Nanobody variants against an archaeal DUF4911 domain-containing protein

The target, a DUF4911 domain-containing protein from Archaea: MKVQIVCQDKHEAVKLASLIFIKDGMETFIRSVVNVYGNELVISLKDKSVHSIVLKDTAQVEAFTDFIQSVVEGESRITDTKAAGDTVEITKD

The starting nanobody, numbered sequentially along its chain: QVQLVESGGGMVQPGGSLRLSCAASGFTGRIYWMSWVRRAPGKGPEWVSVIWEDDSDISYADSVEGRFTISRDNAKNTLYLQMNSLKPEDTALYYCAREDEDDGEENIYWGQGTQVTVSS

A model of the two together, with the target as the first chain:
Amino acid sequence: MKVQIVCQDKHEAVKLASLIFIKDGMETFIRSVVNVYGNELVISLKDKSVHSIVLKDTAQVEAFTDFIQSVVEGESRITDTKAAGDTVEITKD
Amino acid sequence: QVQLVESGGGMVQPGGSLRLSCAASGFTGRIYWMSWVRRAPGKGPEWVSVIWEDDSDISYADSVEGRFTISRDNAKNTLYLQMNSLKPEDTALYYCAREDEDDGEENIYWGQGTQVTVSS
């Protein structure tokens, strides 16, 4: 299952891809999505750190939040991440 | 077979400096971007810096800006991270990451990491 997330620019895309960090099939460190405001995606990690990525619009924040829920709950794993321009493509099993 | 190999990590006292290297080999595509990402023990990933294919488009995390400098030597196919004014909070395993232009079937490539330890 795949989603494409359009970020505000290419720098935000690399930042998002870095937070999703997949090496050797490791589980994500994302604990929850904290949607604070508009087009800003706010992610809490398992170490309780908070990270903000500016996406194109609110629809991108909603799409990411819906997609990542099964991963956060341990029902799915992220298997692939690509960053192309301002867009991040994320794949889960 | 593509490979990214980081080196240059070590132990250093607060206020010290280190230079990390990331040697790329086996890549047939053009570099789109290269990046440094770090993970402290038991912590999530933290993006550090990115450099794009033209070397002039560079960005840093707020926590390292002014102290760290990303650079690349295209003749040697090597990415660098110059780290100055190191703090205990910079202690982490530092990974090199790369994505190629026109790499439609491939994803972001990662190295194995190099350890940086900053302690008194």

All structures and changes in binding described here are computed predictions, not measurements.

Problem: The first variant makes replacements W33P in CDR1 and W52Y and S59F in CDR2. Originally, binder Trp33 touches target Val14, Trp52 contacts target Lys10 and Val14 and hydrogen-bonds to His11, and Ser59 touches that same histidine. How would you characterise the impact on the bound state?

Solution: It is predicted to be greatly destabilised, so the start remains the parent sequence. No reliable complex emerges, and contacts cannot assign blame, although proline may distort CDR1.

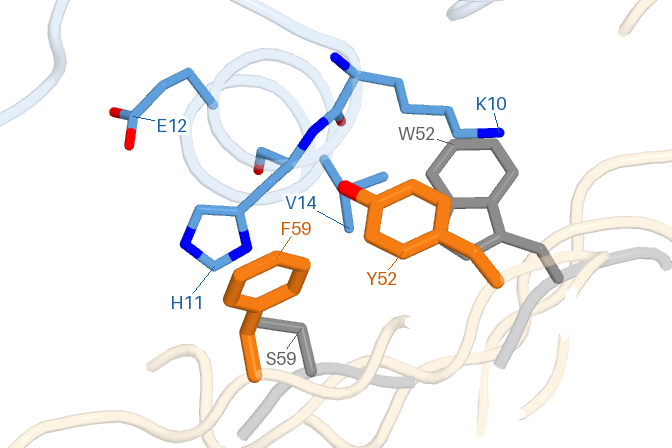
Binder replacements W52Y and S59F, old side chains gray and new orange, beside target Lys10, His11, Glu12 and Val14 in blue. Each close-up shows one of several predicted models, with close polar atoms joined by dashes; the description keeps to bonds found in a majority of the models.

Problem: Binder Tyr32 touches target Ala84 and hydrogen-bonds to the Gly85 backbone. Binder Asp57 forms a salt bridge with target Lys10 and a hydrogen bond with His11, which binder Ser59 also contacts. Should Y32R with D57W and S59N be considered a gain-of-binding variant?

Solution: No, it is predicted to lose binding and is dropped. Its placement is uncertain, but tryptophan cannot supply the charge that pairs with target Lys10, which may contribute.

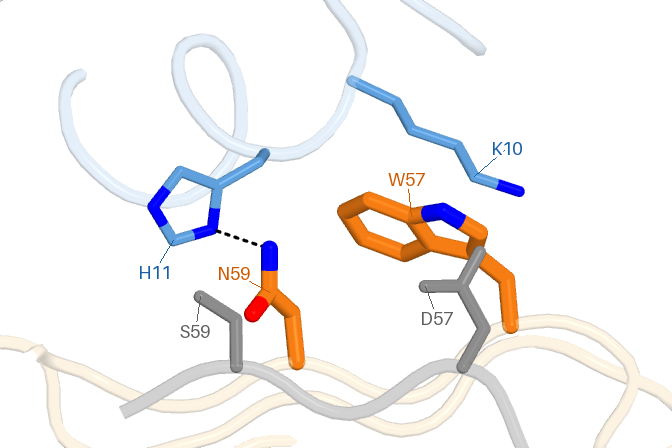
Binder replacements D57W and S59N beside target Lys10 and His11.

Problem: Y32L replaces the CDR1 tyrosine against target Ala84 and Gly85, and I58H changes a CDR2 residue lacking steady target contact. Is this variant better, worse or the same as the parent sequence?

Solution: Better, by prediction, and it becomes the parent sequence. Binder Leu32 only grazes target Ala83, and binder His58 grazes target His11. The benefit may be indirect: binder Val37 now meets target Phe21, binder Glu105 pairs with target Lys82, and binder Ser59 gains a hydrogen bond to target His11 as binder Asp57 loses one.

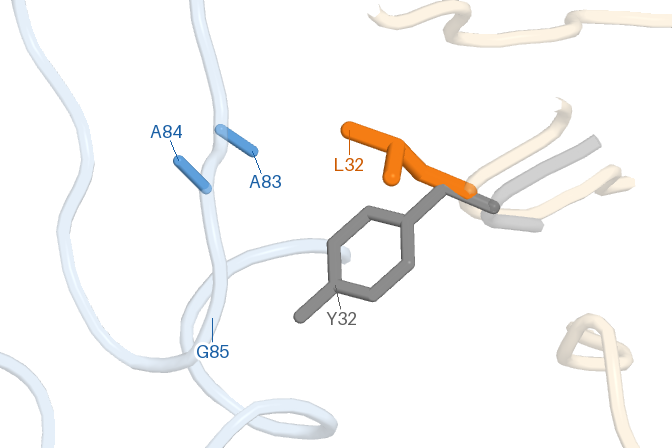
Binder replacement Y32L near target Ala83, Ala84 and Gly85.

Problem: Binder Val50 in CDR2 rests against target Val14, while binder Glu99 in CDR3 hydrogen-bonds to the backbone of target Ala83. How do V50L and E99F affect the bound state?

Solution: The modelled bound state is strongly destabilised, and neither replacement is kept. With no dependable placement, crowding by the larger side chains is only a possible explanation.

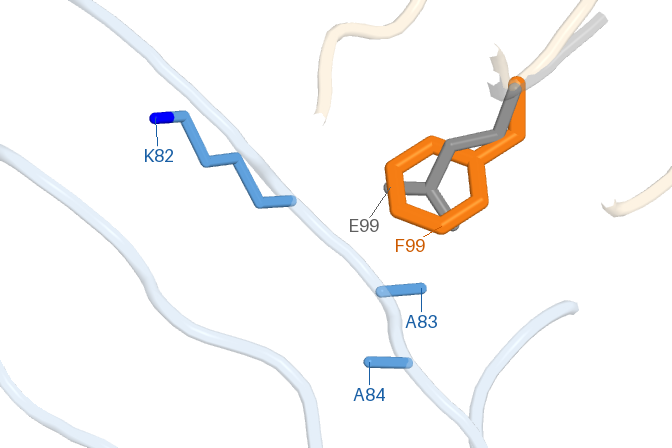
Binder replacement E99F near target Lys82, Ala83 and Ala84.

Problem: E99R and E106R reverse two CDR3 charges, the first against target Ala83 and the second against target Lys82 and Ala84. Does this variant gain binding?

Solution: No, predicted binding falls sharply, and the parent sequence stands. The complex is too uncertain to read, though two arginines near target Lys82 could bring repulsion or excess bulk.

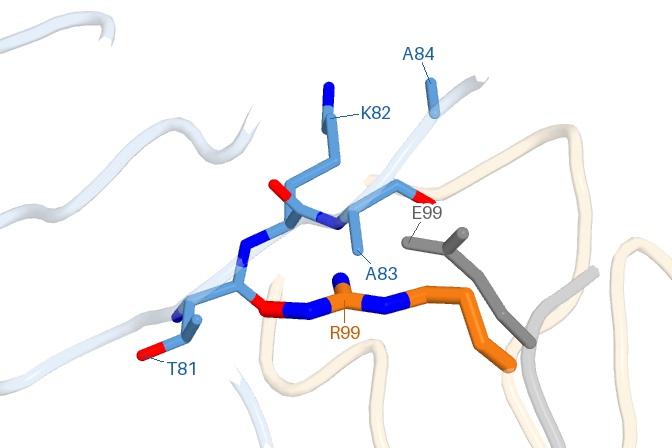
Binder replacement E99R beside target Thr81, Lys82, Ala83 and Ala84.

Problem: Binder Ser59 hydrogen-bonds to target His11, and binder Ile108 in CDR3 lies against target Thr81 and Lys82. Is S59G with I108Y better, worse or the same for binding?

Solution: Far worse in the prediction, so it is discarded. Binder Gly59 scarcely reaches target His11, and binder Tyr108 retains only target Thr81. Despite some new contacts elsewhere, the salt bridge to target Lys82 and a hydrogen bond to the target Ile22 backbone disappear. Losing the serine hydroxyl plausibly adds to the cost.

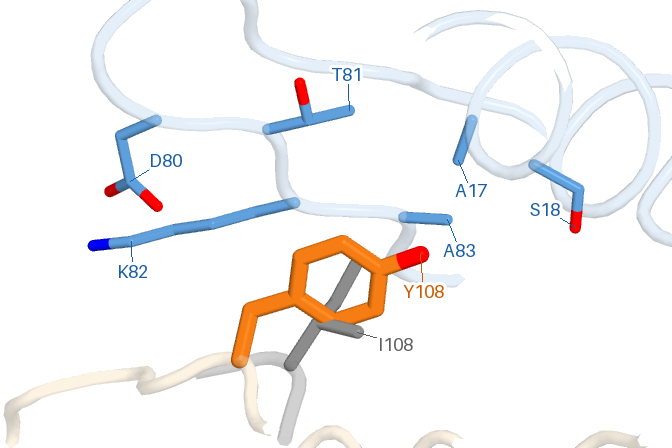
Binder replacement I108Y among target Ala17, Ser18, Asp80, Thr81, Lys82 and Ala83.

Problem: E99G removes the side chain bonded to target Ala83, and I108Q puts an amide where isoleucine meets target Thr81 and Lys82. What happens to the bound state?

Solution: It is predicted to be essentially unaltered, and the parent sequence stays. Binder Gly99 makes no lasting contact, but binder Gln108 and Trp33 both hydrogen-bond to the target Ala83 backbone, perhaps compensating for the glutamate.

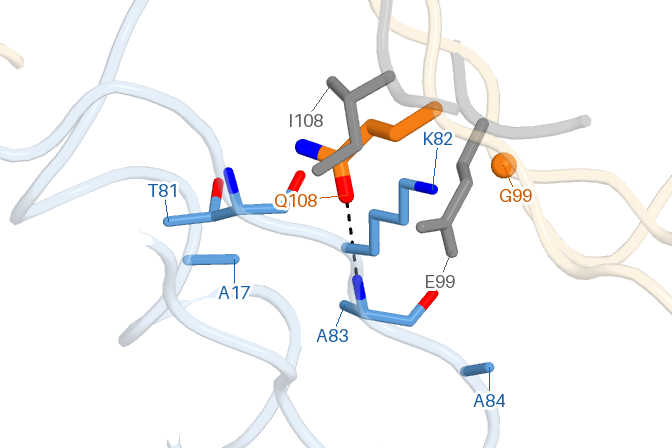
Binder replacements I108Q and E99G near target Ala17 and Thr81 through Ala84.

Problem: In CDR2, binder Trp52 covers target Lys10, His11 and Val14, while binder His58 brushes target His11. Should W52F with H58T count as a gain-of-binding variant?

Solution: Yes, it gains predicted binding, and both replacements enter the parent sequence. Binder Phe52 covers the same residues, Thr58 remains peripheral, and Asp57 recovers its hydrogen bond to target His11. The smaller ring may let CDR2 settle more comfortably, but the two effects cannot be separated.

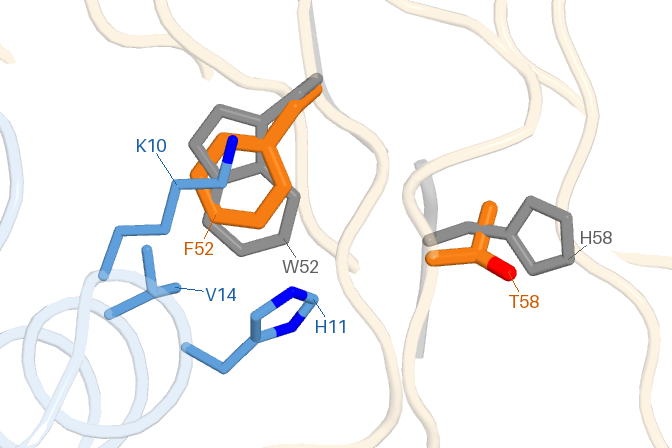
Binder replacements W52F and H58T beside target Lys10, His11 and Val14.

Problem: W33Y, S59V and E99Y change the binder residues contacting target Val14, His11 and Ala83, respectively. Is this variant better, worse or the same as the parent sequence?

Solution: It is computed to be much worse and is set aside. No trustworthy arrangement is found. Valine cannot reproduce serine's side-chain hydrogen bond, and tyrosine may be too large for position 99.

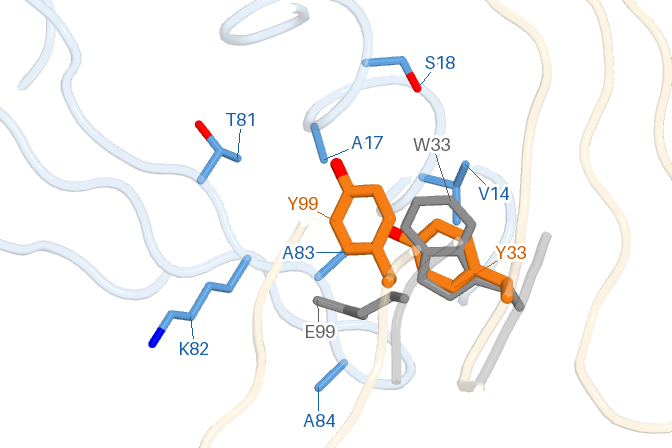
Binder replacements E99Y and W33Y near target Val14, Ala17, Ser18 and Thr81 through Ala84.

Problem: Binder Asp57 pairs with target Lys10 and, like binder Ser59, hydrogen-bonds to target His11, which binder Thr58 skims. How would you characterise the impact of D57F, T58S and S59R?

Solution: The bound state is predicted to be severely destabilised, so the parent sequence is retained. Binder Arg59 still hydrogen-bonds to target His11, but binder Phe57 and Ser58 have no stable contact. The lost salt bridge and a new positive charge near target Lys10 are plausible causes.

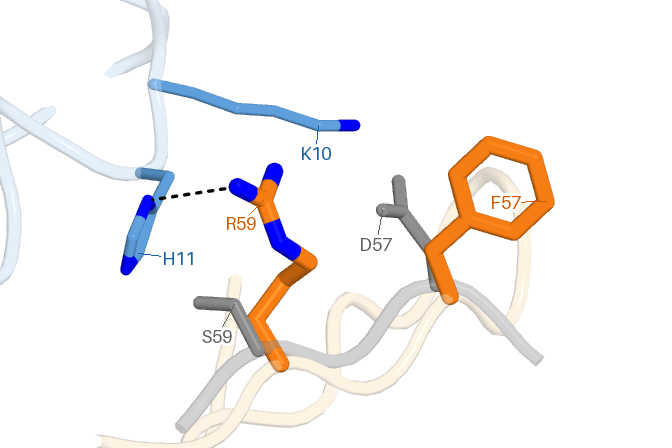
Binder replacements D57F and S59R beside target Lys10 and His11.

Problem: F52W restores tryptophan over target Lys10, His11 and Val14. Alongside it, E99Y replaces the glutamate bonded to target Ala83, and E106W the one lightly touching target Lys82 and Ala84. Is this a gain-of-binding variant?

Solution: No, a large loss is predicted, and it is rejected. Binder Trp52 keeps the same neighbours, Tyr99 spreads over target Lys82 through Ala84, and binder Trp106 makes a backbone hydrogen bond to target Lys82. These contacts do not readily explain the loss, though a ring at 99 might cover the target Ala83 backbone without satisfying it.

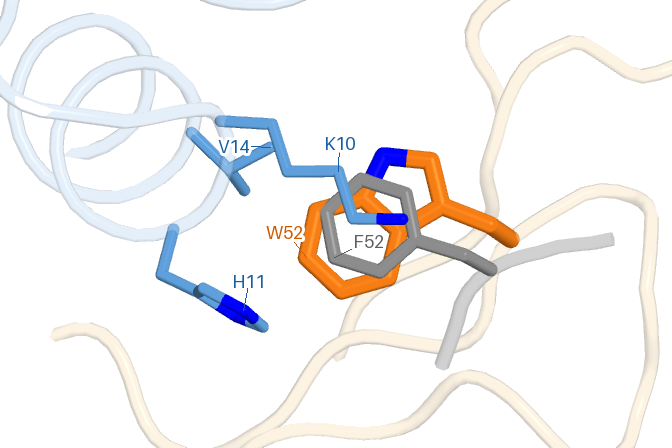
Binder replacement F52W beside target Lys10, His11 and Val14.

Problem: S59G and E99K replace the binder side chains that hydrogen-bond to target His11 and Ala83. Is binding better, worse or the same?

Solution: Predicted binding is far worse, and the parent sequence holds. Binder Gly59 only brushes target His11, while binder Lys99 rests on target Ala83. Both hydrogen bonds vanish, which probably contributes.

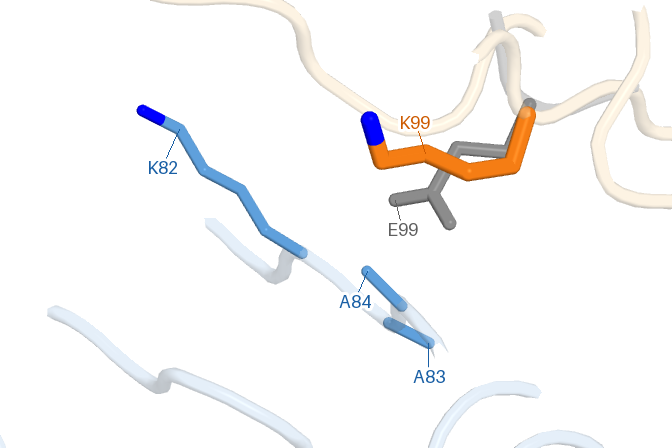
Binder replacement E99K near target Lys82, Ala83 and Ala84.

Problem: Binder Ser35 in CDR1 just reaches target Val14 and Ser18, and binder Asp57 engages target Lys10 and His11. What do S35F and D57I do to the bound state?

Solution: They greatly destabilise it in the prediction and are not carried forward. The binder cannot be placed reliably; added bulk at 35 and the missing charge at 57 are both suspects.

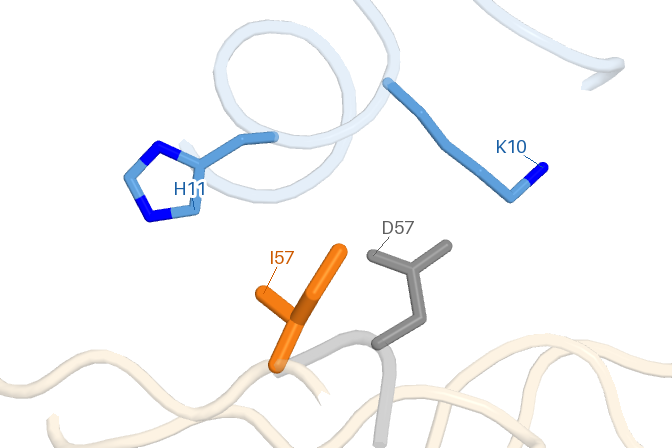
Binder replacement D57I beside target Lys10 and His11.

Problem: Binder Thr58 skims target His11, binder Glu99 bonds to target Ala83, and binder Glu106 lightly touches target Lys82 and Ala84. Should T58K with E99G and E106R be considered a gain-of-binding variant?

Solution: Yes, it is predicted to gain binding and becomes the parent sequence. Binder Lys58 stays peripheral and Gly99 has no steady contact. Binder Arg106 and Leu32 now sit against target Ala84, and binder Ile108 against target Thr81 and Lys82. Glycine may allow a closer approach, which would fit the earlier loss when E106R accompanies the much larger Arg99.

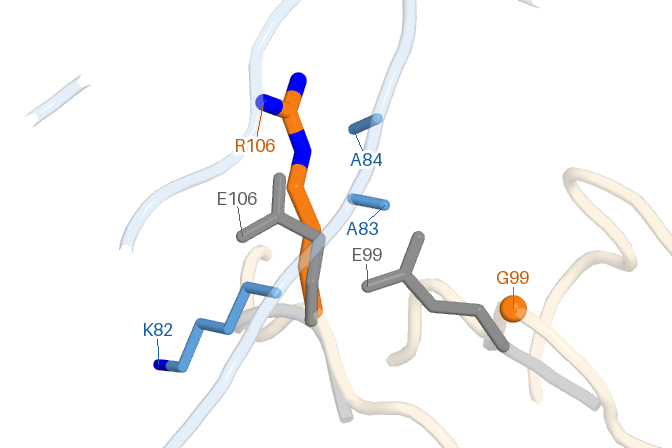
Binder replacements E106R and E99G near target Lys82, Ala83 and Ala84.

Problem: S35F enlarges the serine that just reaches target Val14 and Ser18, while R106A shortens the arginine against target Ala84. Is the variant better, worse or the same as the parent sequence?

Solution: Worse, as modelled, and it is dropped. Binder Phe35 presses against target Val14 and Ser18, while binder Ala106 only grazes target Lys82 and Ala84. A crowded ring or the reduced contact at 106 may outweigh a regained salt bridge between binder Glu105 and target Lys82.

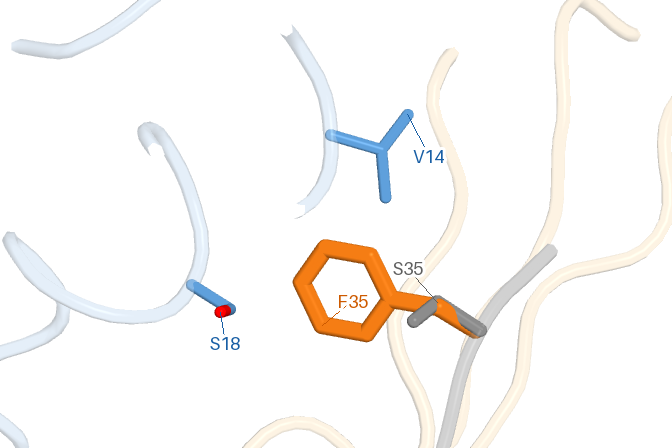
Binder replacement S35F beside target Val14 and Ser18.

Problem: Binder Arg106 contacts target Ala84, and binder Ile108 contacts target Thr81 and Lys82. How do R106E and I108R affect the bound state?

Solution: It is predicted to be destabilised, leaving the parent sequence in place. Binder Glu106 still touches target Ala84. Binder Arg108 reaches target Phe21 and hydrogen-bonds to the side chain and backbone of target Thr81, but those bonds may not repay the cost of partly burying a charge.

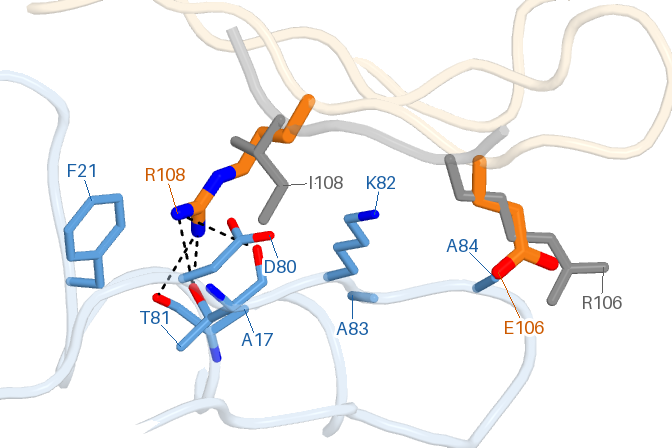
Binder replacements I108R and R106E among target Ala17, Phe21 and Asp80 through Ala84.

Problem: D57G removes the aspartate engaging target Lys10 and His11, and R106K changes the arginine against target Ala84. Does this variant gain binding?

Solution: No, predicted binding is about neutral, and the parent sequence is kept. Binder Lys106 preserves the contact with target Ala84, while binder Gly57 hardly meets target His11. The salt bridge therefore seems dispensable here, unless the new lysine offsets its loss.

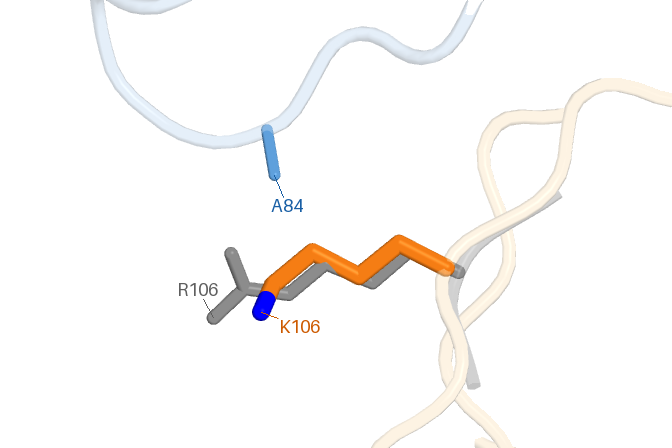
Binder replacement R106K beside target Ala84.

Problem: Binder Leu32 lies against target Ala84, and binder Ser59 hydrogen-bonds to target His11. Is L32I with S59A better, worse or the same for binding?

Solution: Worse, by prediction, so neither is adopted. Binder Ile32 only skims target Ala84, and binder Ala59 touches target His11 without a hydrogen bond. Either the altered branching or the missing hydroxyl could be responsible.

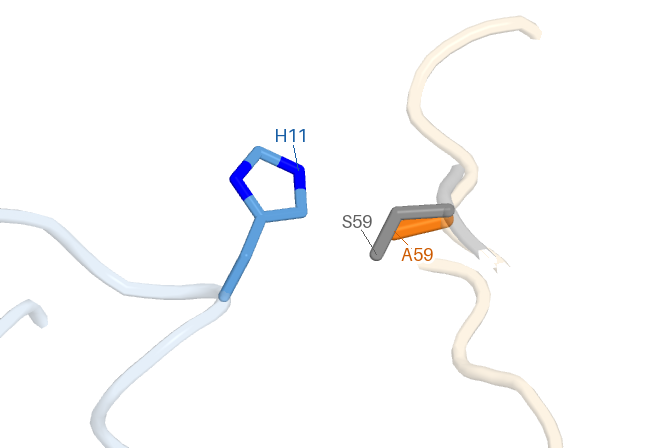
Binder replacement S59A beside target His11.

The best design overall carries Y32L, W52F, I58K, E99G and E106R. It has a confidently modelled interface and is predicted to bind far better than the start.

Its sequence: QVQLVESGGGMVQPGGSLRLSCAASGFTGRILWMSWVRRAPGKGPEWVSVIFEDDSDKSYADSVEGRFTISRDNAKNTLYLQMNSLKPEDTALYYCARGDEDDGERNIYWGQGTQVTVSS

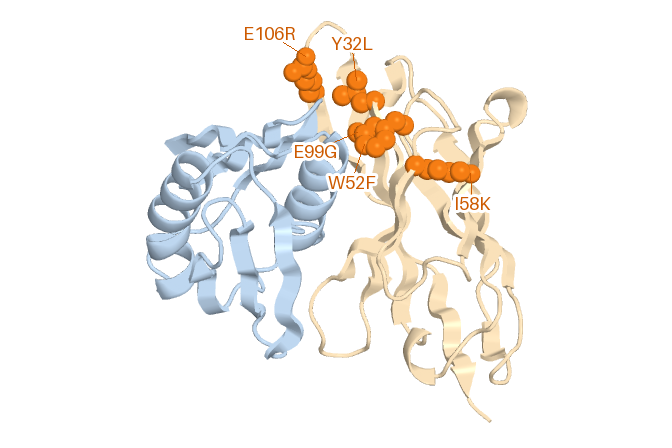
The whole final complex, with the target pale blue, the binder pale orange and side chains that differ from the start as orange spheres.

The predictions favour a broad, largely hydrophobic binder face. Framework residues Val37, Arg39, Pro45, Tyr95 and Trp110 surround target Phe21, binder Trp47 lies on target Lys15 and Ser18, and binder Lys43 and Gly44 meet target Asp47. No variant tests these positions.

At the target helix bearing Lys10, His11 and Val14, the favoured binder has Trp33, Val50, a phenylalanine ring at 52 and a small hydrogen-bonding serine at 59. Every variant replacing that serine fares worse, though always with other replacements present. Binder position 57 accepts aspartate or glycine, while bulky hydrophobic residues there, or phenylalanine at 35, accompany predicted losses.

Along target Thr81 through Ala84, the predictions favour binder Leu32, Gly99, Ile108 and arginine or lysine at 106, with binder Trp33 hydrogen-bonding to the target Ala83 backbone. They argue against aromatic or long basic side chains at 99, and against tyrosine or arginine at 108, even where these add contacts.